The starting design is a nanobody that sits against a bacterial protein with a weak resemblance to a toxin, touching it with all three CDR loops and part of the framework. Every structure and binding outcome here comes from computational prediction, and none has been measured.

The target sequence: MEFNWSDDKNNLLLELRNVCFEDVVTSISNGKLLNIEKNPSKNFDNQYCLVVEISHYVYVVPFIKDKDLFFLKTIFPSRKQTKKYLGG

The starting nanobody: QVQLQESGGGLVQAGGSLRLSCAASGYTGIPKYMAWYRQAPGKEREFVAAITKDGLTRYADSVKGRFTISRDNAKNTVYLQMNSLKPEDTAVYYCAAGGKVRGIYSFYWGQGTQVTVSS

This is the structural model for those sequences.
């Protein structure tokens, strides 16, 4: 898996949510990729989401895939996915 | 080829201090992301601290107020000042550094340095 993202978006995520795309990649390398799901909105047929655990909380990371490149779009904390995978 | 080399580990009594260093050699440019992780025996590797090229820092709750991360961009070196050490800080400490080359993120792990805190 190869990764890229918008640097401006990454800086904003770090500033506003205290999380960055590097955290996502590191968590995946530590075996914390829990699932890959289709984006539930049908408006974006080719958009999928990584479901990853970062520091005992679960995040949803929408991405667009081009061959082996995963272009990460943003990072959402998910209470629903945290309850599903971690029980709480 | 990129290599990360940690140093500064060792044996120290509880309440003591250690300063870890990690130099990134063979890295083109300045890594945007440098971090410390640790792994105690039988546990998963866990986040300790991170610092961006611009100096923004983050810490795990378990080390806030005791550990300080810093970096020297001219030397591509990251440091971890560890104060008020506890036996639960005993672990192998790993350096990580990463950045993009031609729109692809790459990051690298060091080999680790042992920190042992005795009671």
């Amino acid at each position: 898996m190869e990764f890229n993202w918008s640097d401006d978006k990454n800086n904003l995520l770090l500033e506003l949510r205290n999380v960055c795309f590097e955290d996502v990649v590191t968590s995946i390398s530590n075996g914390k990729l829990l699932n890959i799901e289709k984006n539930p909105s049908k408006n974006f047929d080719n958009q999928y989401c990584l479901v990853v655990e970062i520091s005992h909380y679960v995040y949803v990371v929408p991405f667009i895939k081009d061959k082996d490149l995963f272009f990460l779009k943003t990072i959402f904390p998910s209470r629903k996915q945290t309850k599903k995978y971690l029980g709480g | 080829q990129v290599q990360l080399q940690e140093s500064g580990g060792g044996l120290v009594q509880a309440g003591g201090s250690l300063r870890l260093s990690c130099a990134a050699s063979g890295y083109t440019g300045i890594p945007k992301y440098m971090a410390w992780y640790r792994q105690a025996p039988g546990k998963e590797r866990e986040f300790v601290a991170a610092i961006t090229k611009d100096g923004l820092t983050r810490y795990a709750d378990s080390v806030k107020g005791r550990f300080t991360i810093s970096r020297d961009n001219a030397k591509n070196t990251v440091y971890l000042q560890m104060n008020s050490l506890k036996p639960e800080d005993t672990a192998v400490y790993y350096c990580a550094a990463g950045g993009k080359v031609r729109g692809i993120y790459s990051f690298y792990w060091g080999q680790g340095t042992q920190v042992t805190v005795s009671s």

Numbering runs sequentially along each chain, with no antibody scheme. In CDR3, Tyr105 pairs backbone to backbone with target Phe3 and lies against target Phe3, Trp5, Glu22 and Val25. Binder Lys100, Gly103 and Ile104 meet the target's N-terminal stretch, while binder Tyr37, Phe107 and Trp109 gather around Thr26 on a target helix. Tyr33 in CDR1 and Arg58 in CDR2 both reach target Asp23. Each round alters the working design, meaning the best so far, and changes carry forward only if the variant outranks it.

Round one puts serine in place of Phe107 in CDR3, and the score is essentially level. The phenyl ring rests on target Val25 and Thr26, whereas serine only grazes Val25. Elsewhere, binder Arg58 gains contact with target Leu14, and binder Glu44 comes near the like-charged target Glu53. A large aromatic at 107 appears dispensable.

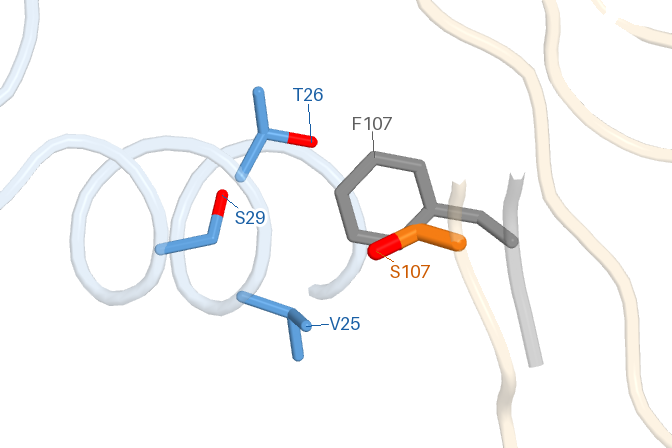
Serine in place of Phe107 beside target Val25, Thr26 and Ser29, with the old side chain gray, the new one orange and target residues blue. Each close-up shows one of several predicted models, with close polar atoms joined by dashes; only those that persist from model to model count as bonds in the text.

Round two tries histidine in place of Gly103 and tyrosine in place of Ile104, for a large predicted loss. In the working design, the Gly103 backbone hydrogen bonds to target Asn4, and Ile104 lies against target Glu2. The variant cannot be placed reliably on the target. Two new rings may crowd this strand, but their effects cannot be separated.

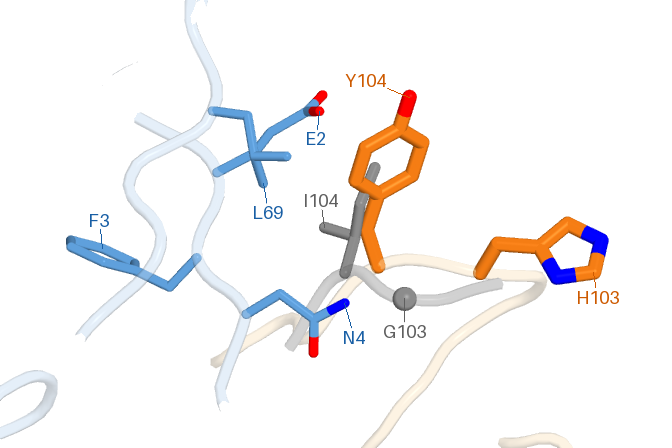
Histidine at 103 and tyrosine at 104, with target Glu2, Phe3, Asn4 and Leu69.

With tyrosine in place of Arg58, round three is far inferior by the score. Arginine lies along target Asn18 and forms a salt bridge with target Asp23, and with tyrosine no dependable binding mode emerges. The likely trouble is that a rigid, neutral ring supplies neither the charge nor the flexible reach of arginine.

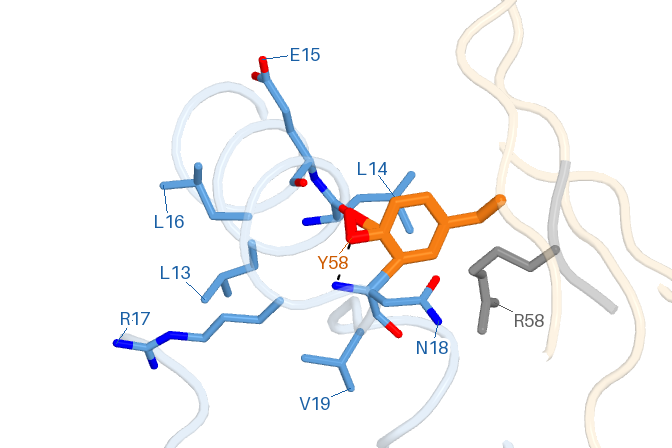
Tyrosine in place of Arg58, next to the target stretch from Leu13 to Val19.

Round four combines phenylalanine in place of Leu56, lysine in place of Arg58 and alanine in place of Gly103, and the result is a predicted loss. Phe56 keeps the CDR2 contact with target Leu14 and adds Glu15. Lysine preserves the salt bridge to target Asp23, and alanine the backbone bond to target Asn4. Binder Tyr33, however, loses its hydrogen bond to Asp23. That may contribute, though such similar contacts point to no single culprit.

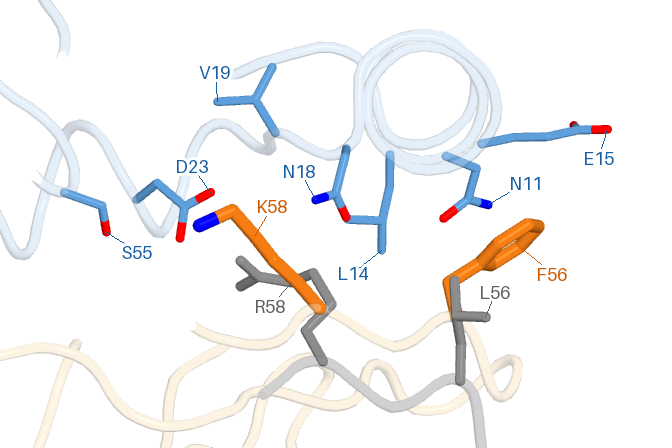
Phenylalanine at 56 and lysine at 58, near target Leu14, Glu15, Asn18 and Asp23.

In round five, tyrosine in place of Lys100 and leucine in place of Tyr105 bring a large predicted loss. Lys100 normally hydrogen bonds to target Asn4 and the backbone of Trp5 and pairs its charge with target Asp7, while Tyr105 covers the neighboring nonpolar patch. The variant's placement is uncertain, plausibly because two CDR3 attachments are disturbed at once.

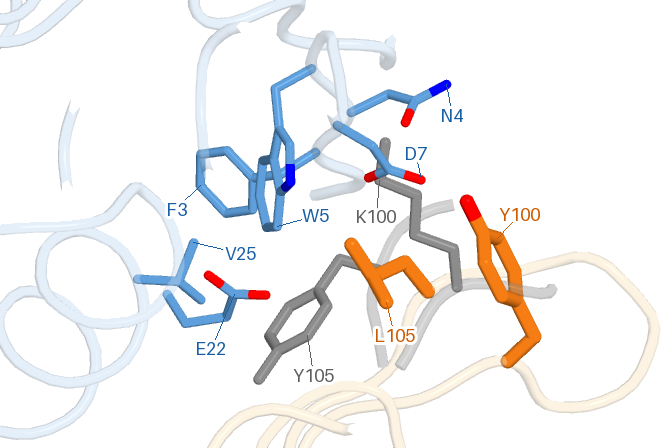
Tyrosine at 100 and leucine at 105, among target Phe3, Asn4, Trp5, Asp7, Glu22 and Val25.

Round six, aspartate in place of Tyr33, comes out far inferior by the score. The tyrosine leans on target Cys20 and Glu22 and hydrogen bonds to Asp23. The variant has no trustworthy pose to inspect, but removing the ring and bringing a negative charge toward two acidic target residues would be expected to hurt.

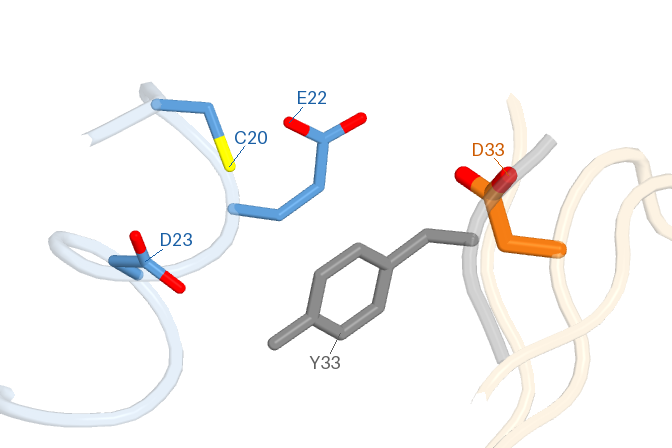
Aspartate in place of Tyr33, facing target Cys20, Glu22 and Asp23.

Round seven takes asparagine in place of Tyr33 and glutamine in place of Arg58. The predicted loss is large. Both original residues engage target Asp23, and with shorter, neutral amides the nanobody finds no convincing position. Being polar is apparently not enough for this pair.

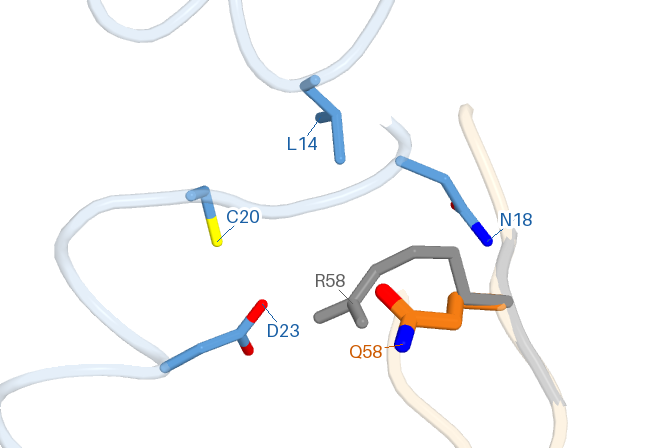
Glutamine in place of Arg58, overlaid on the earlier design's pose with target Leu14, Asn18, Cys20 and Asp23.

Round eight puts leucine in place of Phe107 and is superior by the score. Leucine keeps the contact with target Thr26 and gives up the one with Val25, while binder Arg58 picks up target Leu14. Serine at 107 produces that same Arg58 contact without a gain, so a better guess is that a medium aliphatic side chain fits this helix surface more comfortably. Leu107 joins the working design.

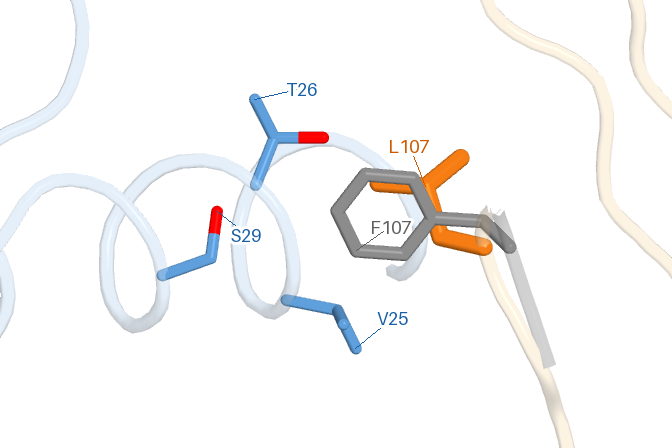
Leucine in place of Phe107, beside target Val25, Thr26 and Ser29.

Leucine in place of Tyr105, on its own in round nine, gives a large predicted loss. Tyrosine spans target Phe3, Trp5, Glu22 and Val25, and without it the complex is no longer modelled with confidence. Leucine is hydrophobic too, which suggests that this patch needs something more particular, probably the breadth and reach of the ring.

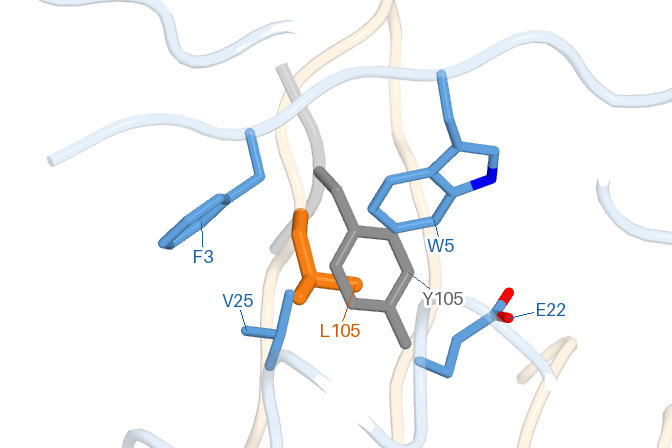
Leucine in place of Tyr105, with target Phe3, Trp5, Glu22 and Val25.

Round ten brings asparagine in place of binder Lys32, asparagine in place of Thr52 and arginine in place of Ile104, for a predicted gain. Position 32 trades its salt bridge with target Asp7 for a faint touch on target Glu22, and position 52, previously without a steady partner, brushes target Leu14. Arg104 stays against target Glu2 and adds a salt bridge to it. Binder Leu107 now reaches target Val25, and binder Trp109 hydrogen bonds to target Ser29 and meets Asn30. The credit belongs to the set, and all three changes carry forward.

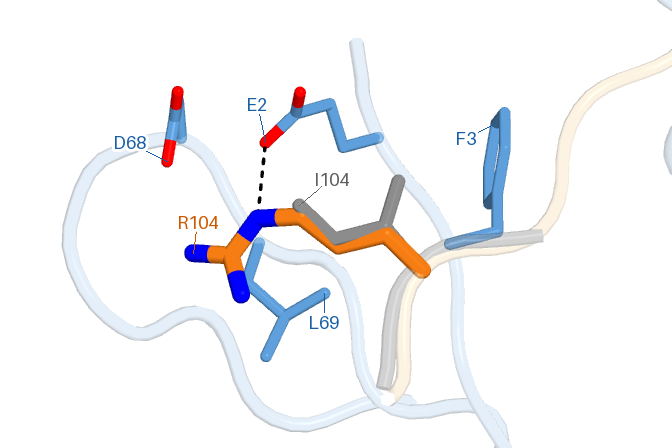
Arginine in place of Ile104, near target Glu2, Phe3, Asp68 and Leu69.

Round eleven places asparagine in place of each of Tyr33, Arg104 and Leu107, and the variant is far inferior by the score. Asn33 still touches target Glu22 and adds Cys20. Asn104 exchanges the salt bridge to target Glu2 for a hydrogen bond, and Asn107 bonds to target Thr26 and Ser29 but leaves Val25. Binder Lys100 also loses its hold on target Trp5. The new hydrogen bonds, which must compete with water, may not repay the lost ring and nonpolar contact.

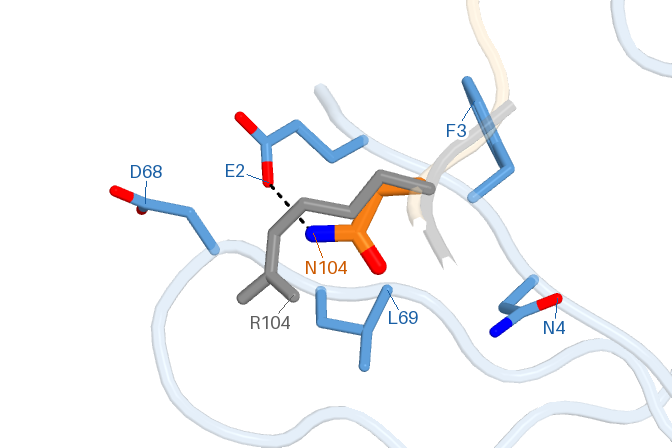
Asparagine in place of Arg104, with target Glu2, Phe3, Asn4, Asp68 and Leu69.

Round twelve has phenylalanine in place of Asn52 and isoleucine in place of Arg104, and it proves superior by the score. Where asparagine hardly reaches target Leu14, phenylalanine settles against it, and binder Arg58 goes from resting on target Asn18 to hydrogen bonding with it. Ile104, the starting residue again, touches target Glu2 without a salt bridge, so that charge pair is evidently optional. Better burial of Leu14 is a plausible reason for the gain, though neither change is tested alone. Both enter the working design.

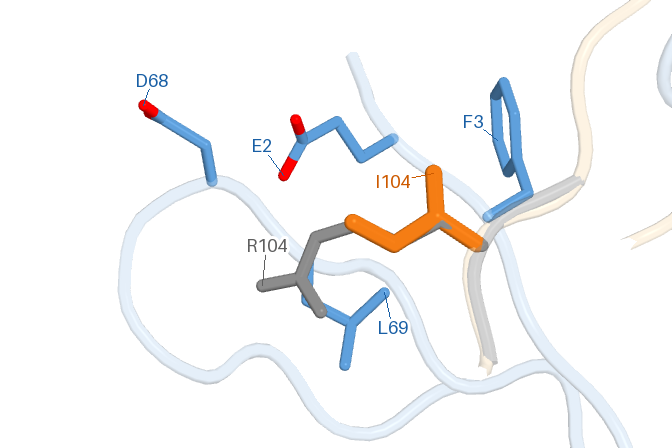
Isoleucine in place of Arg104, near target Glu2, Phe3, Asp68 and Leu69.

Asparagine in place of Arg102 leaves the score about unchanged in round thirteen. Neither side chain makes a lasting contact from this CDR3 position, which fits the flat result. The working design keeps arginine.

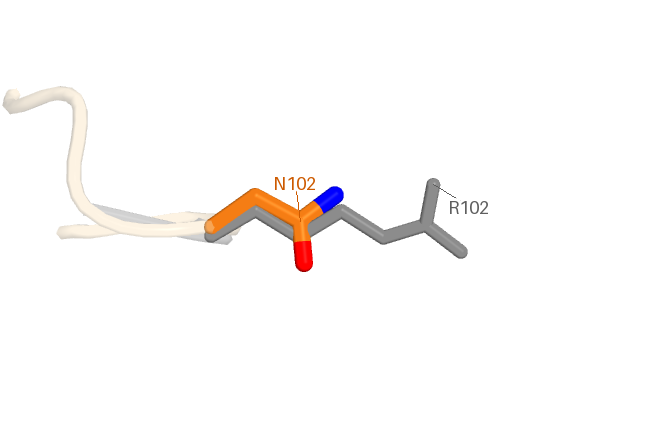
Asparagine in place of Arg102, with no target residue near enough to show.

Round fourteen tries glycine in place of Tyr33, phenylalanine in place of Tyr105 and isoleucine in place of Leu107, at a large predicted loss. The original three cover target Phe3, Trp5, Glu22, Val25 and Thr26, and the variant yields no reliable complex. Stripping the side chain from 33 is the most drastic change chemically, but the two conservative ones cannot be cleared.

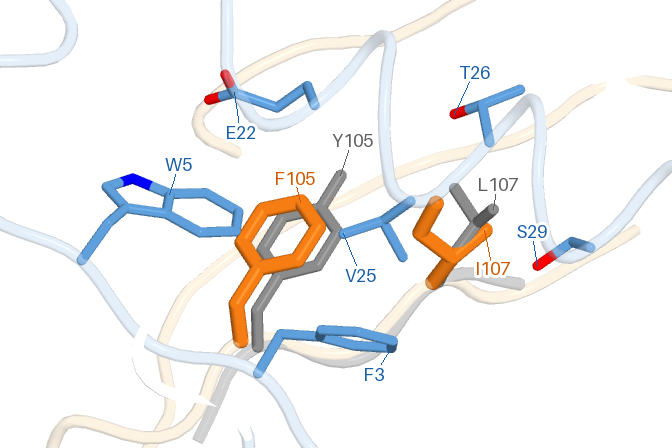
Phenylalanine at 105 and isoleucine at 107, with target Phe3, Trp5, Glu22, Val25, Thr26 and Ser29.

In round fifteen, glutamine in place of Gly103 roughly ties with the working design. The backbone hydrogen bond to target Asn4 survives, and the new side chain also bonds to that residue, to no evident benefit. Position 103 can therefore accept at least this side chain, although glycine stays.

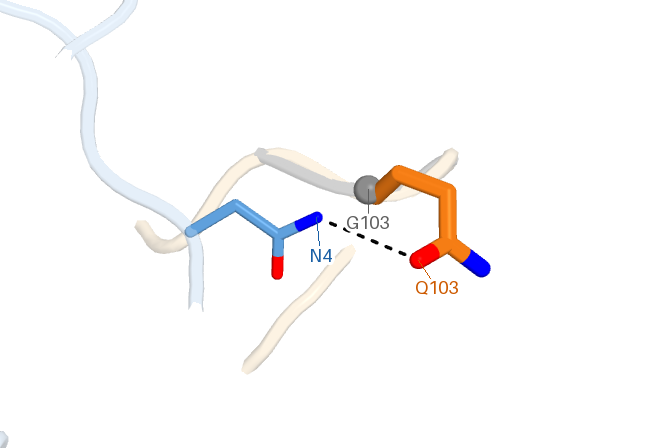
Glutamine in place of Gly103, next to target Asn4.

Round sixteen pairs isoleucine in place of Phe52 with glycine in place of Tyr105 and is far inferior by the score. Ile52 still covers target Leu14 and adds Asn11. Gly105 keeps the backbone pairing with target Phe3 but loses everything the ring touched, and binder Tyr37 comes away from target Thr26. Together with round nine, this points toward the missing tyrosine, though Ile52 may contribute.

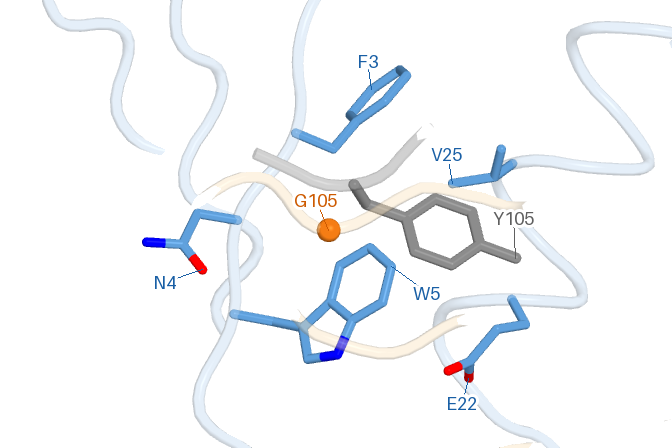
Glycine in place of Tyr105, with target Phe3, Asn4, Trp5, Glu22 and Val25.

Round seventeen introduces arginine in place of Asn32, methionine in place of Arg58 and lysine in place of Tyr105. A large predicted loss follows. In the working design Asn32 hydrogen bonds to target Glu22, Arg58 holds target Asn18 and Asp23, and Tyr105 covers its patch. The variant's pose is too uncertain to read, but it removes the charge facing Asp23 and puts one at a largely nonpolar site, and either could be costly.

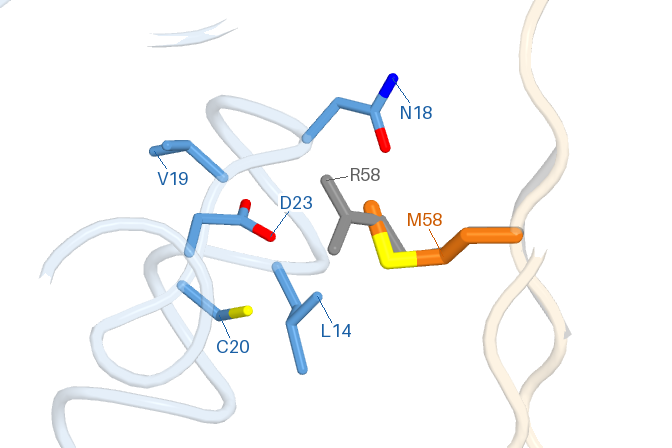
Methionine in place of Arg58, overlaid on the earlier design's pose near target Leu14, Asn18 and Asp23.

With asparagine in place of Phe52, proline in place of Arg58 and serine in place of Gly99, round eighteen is far inferior by the score. Asn52 only skims target Leu14, and proline keeps none of arginine's contacts with target Leu14, Asn18 and Asp23. Position 99 has no steady partner before or after. The weakened CDR2 face seems the likeliest cause, and proline may also strain the local backbone.

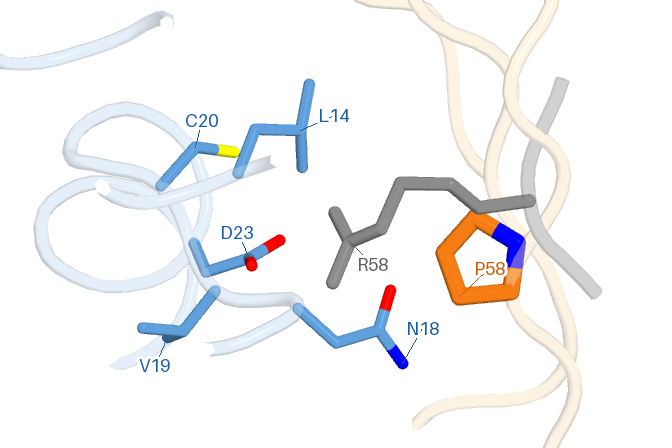
Proline in place of Arg58, with target Leu14, Asn18, Val19, Cys20 and Asp23.

Round nineteen puts threonine in place of Arg58, for a predicted loss. The short side chain makes only glancing contact with target Leu14 and Asn18, and the hydrogen bonds to Asn18 and the salt bridge to target Asp23 are gone. As a lone change, it supports the view that this site rewards arginine's length and charge.

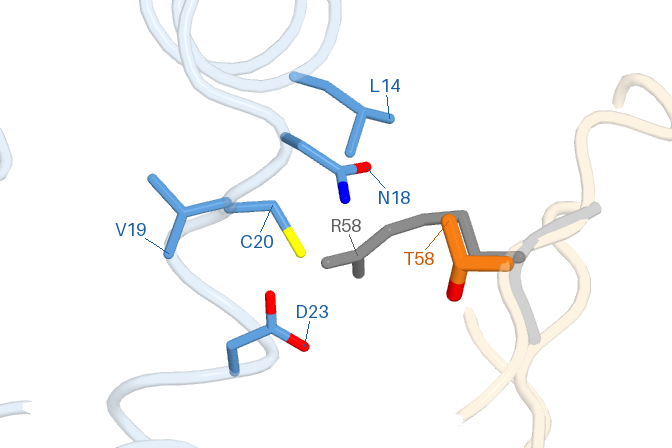
Threonine in place of Arg58, with target Leu14, Asn18, Val19, Cys20 and Asp23.

The best of the series is the working design from round twelve, which is far superior to the start by the score and has a confidently predicted interface. It carries asparagine in place of binder Lys32, phenylalanine in place of Thr52 and leucine in place of Phe107.

Its sequence: QVQLQESGGGLVQAGGSLRLSCAASGYTGIPNYMAWYRQAPGKEREFVAAIFKDGLTRYADSVKGRFTISRDNAKNTVYLQMNSLKPEDTAVYYCAAGGKVRGIYSLYWGQGTQVTVSS

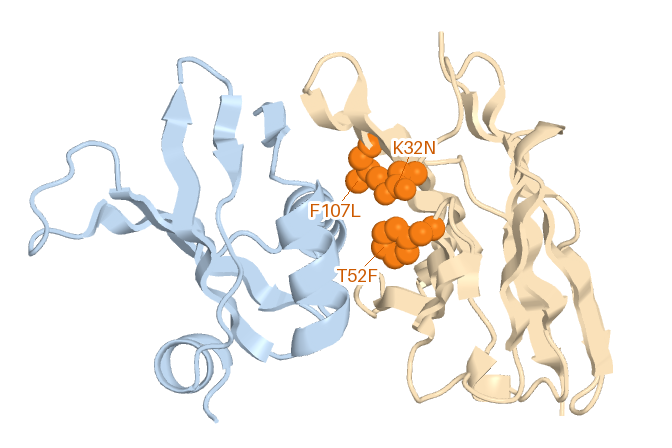
The whole final complex, with the target pale blue, the binder pale orange and the side chains that differ from the start as orange spheres.

Against this target, the predictions most clearly favor three binder residues, each supported by changes made alone. They are tyrosine at 105, across target Phe3, Trp5, Glu22 and Val25; arginine at 58, reaching target Asn18 and Asp23; and tyrosine at 33, against target Glu22. Lysine at 100 also looks well matched to target Asn4, Trp5 and Asp7, though it is never changed by itself.

Around that core, the predictions favor leucine at 107 on target Val25 and Thr26, flanked by framework Tyr37 and Trp109. Combined changes lend weaker support to phenylalanine at 52, joining binder Leu56 over target Leu14, and to asparagine at 32. There appears to be some freedom at 102 and 103, and both isoleucine and arginine at 104 occur in variants with predicted gains.

The predictions disfavor an acid at 33, a short or uncharged residue at 58 and a nonaromatic residue at 105. They also give little reason to chase extra hydrogen bonds at the rim, least of all at the expense of the two tyrosines and the arginine that carry the modelled interface.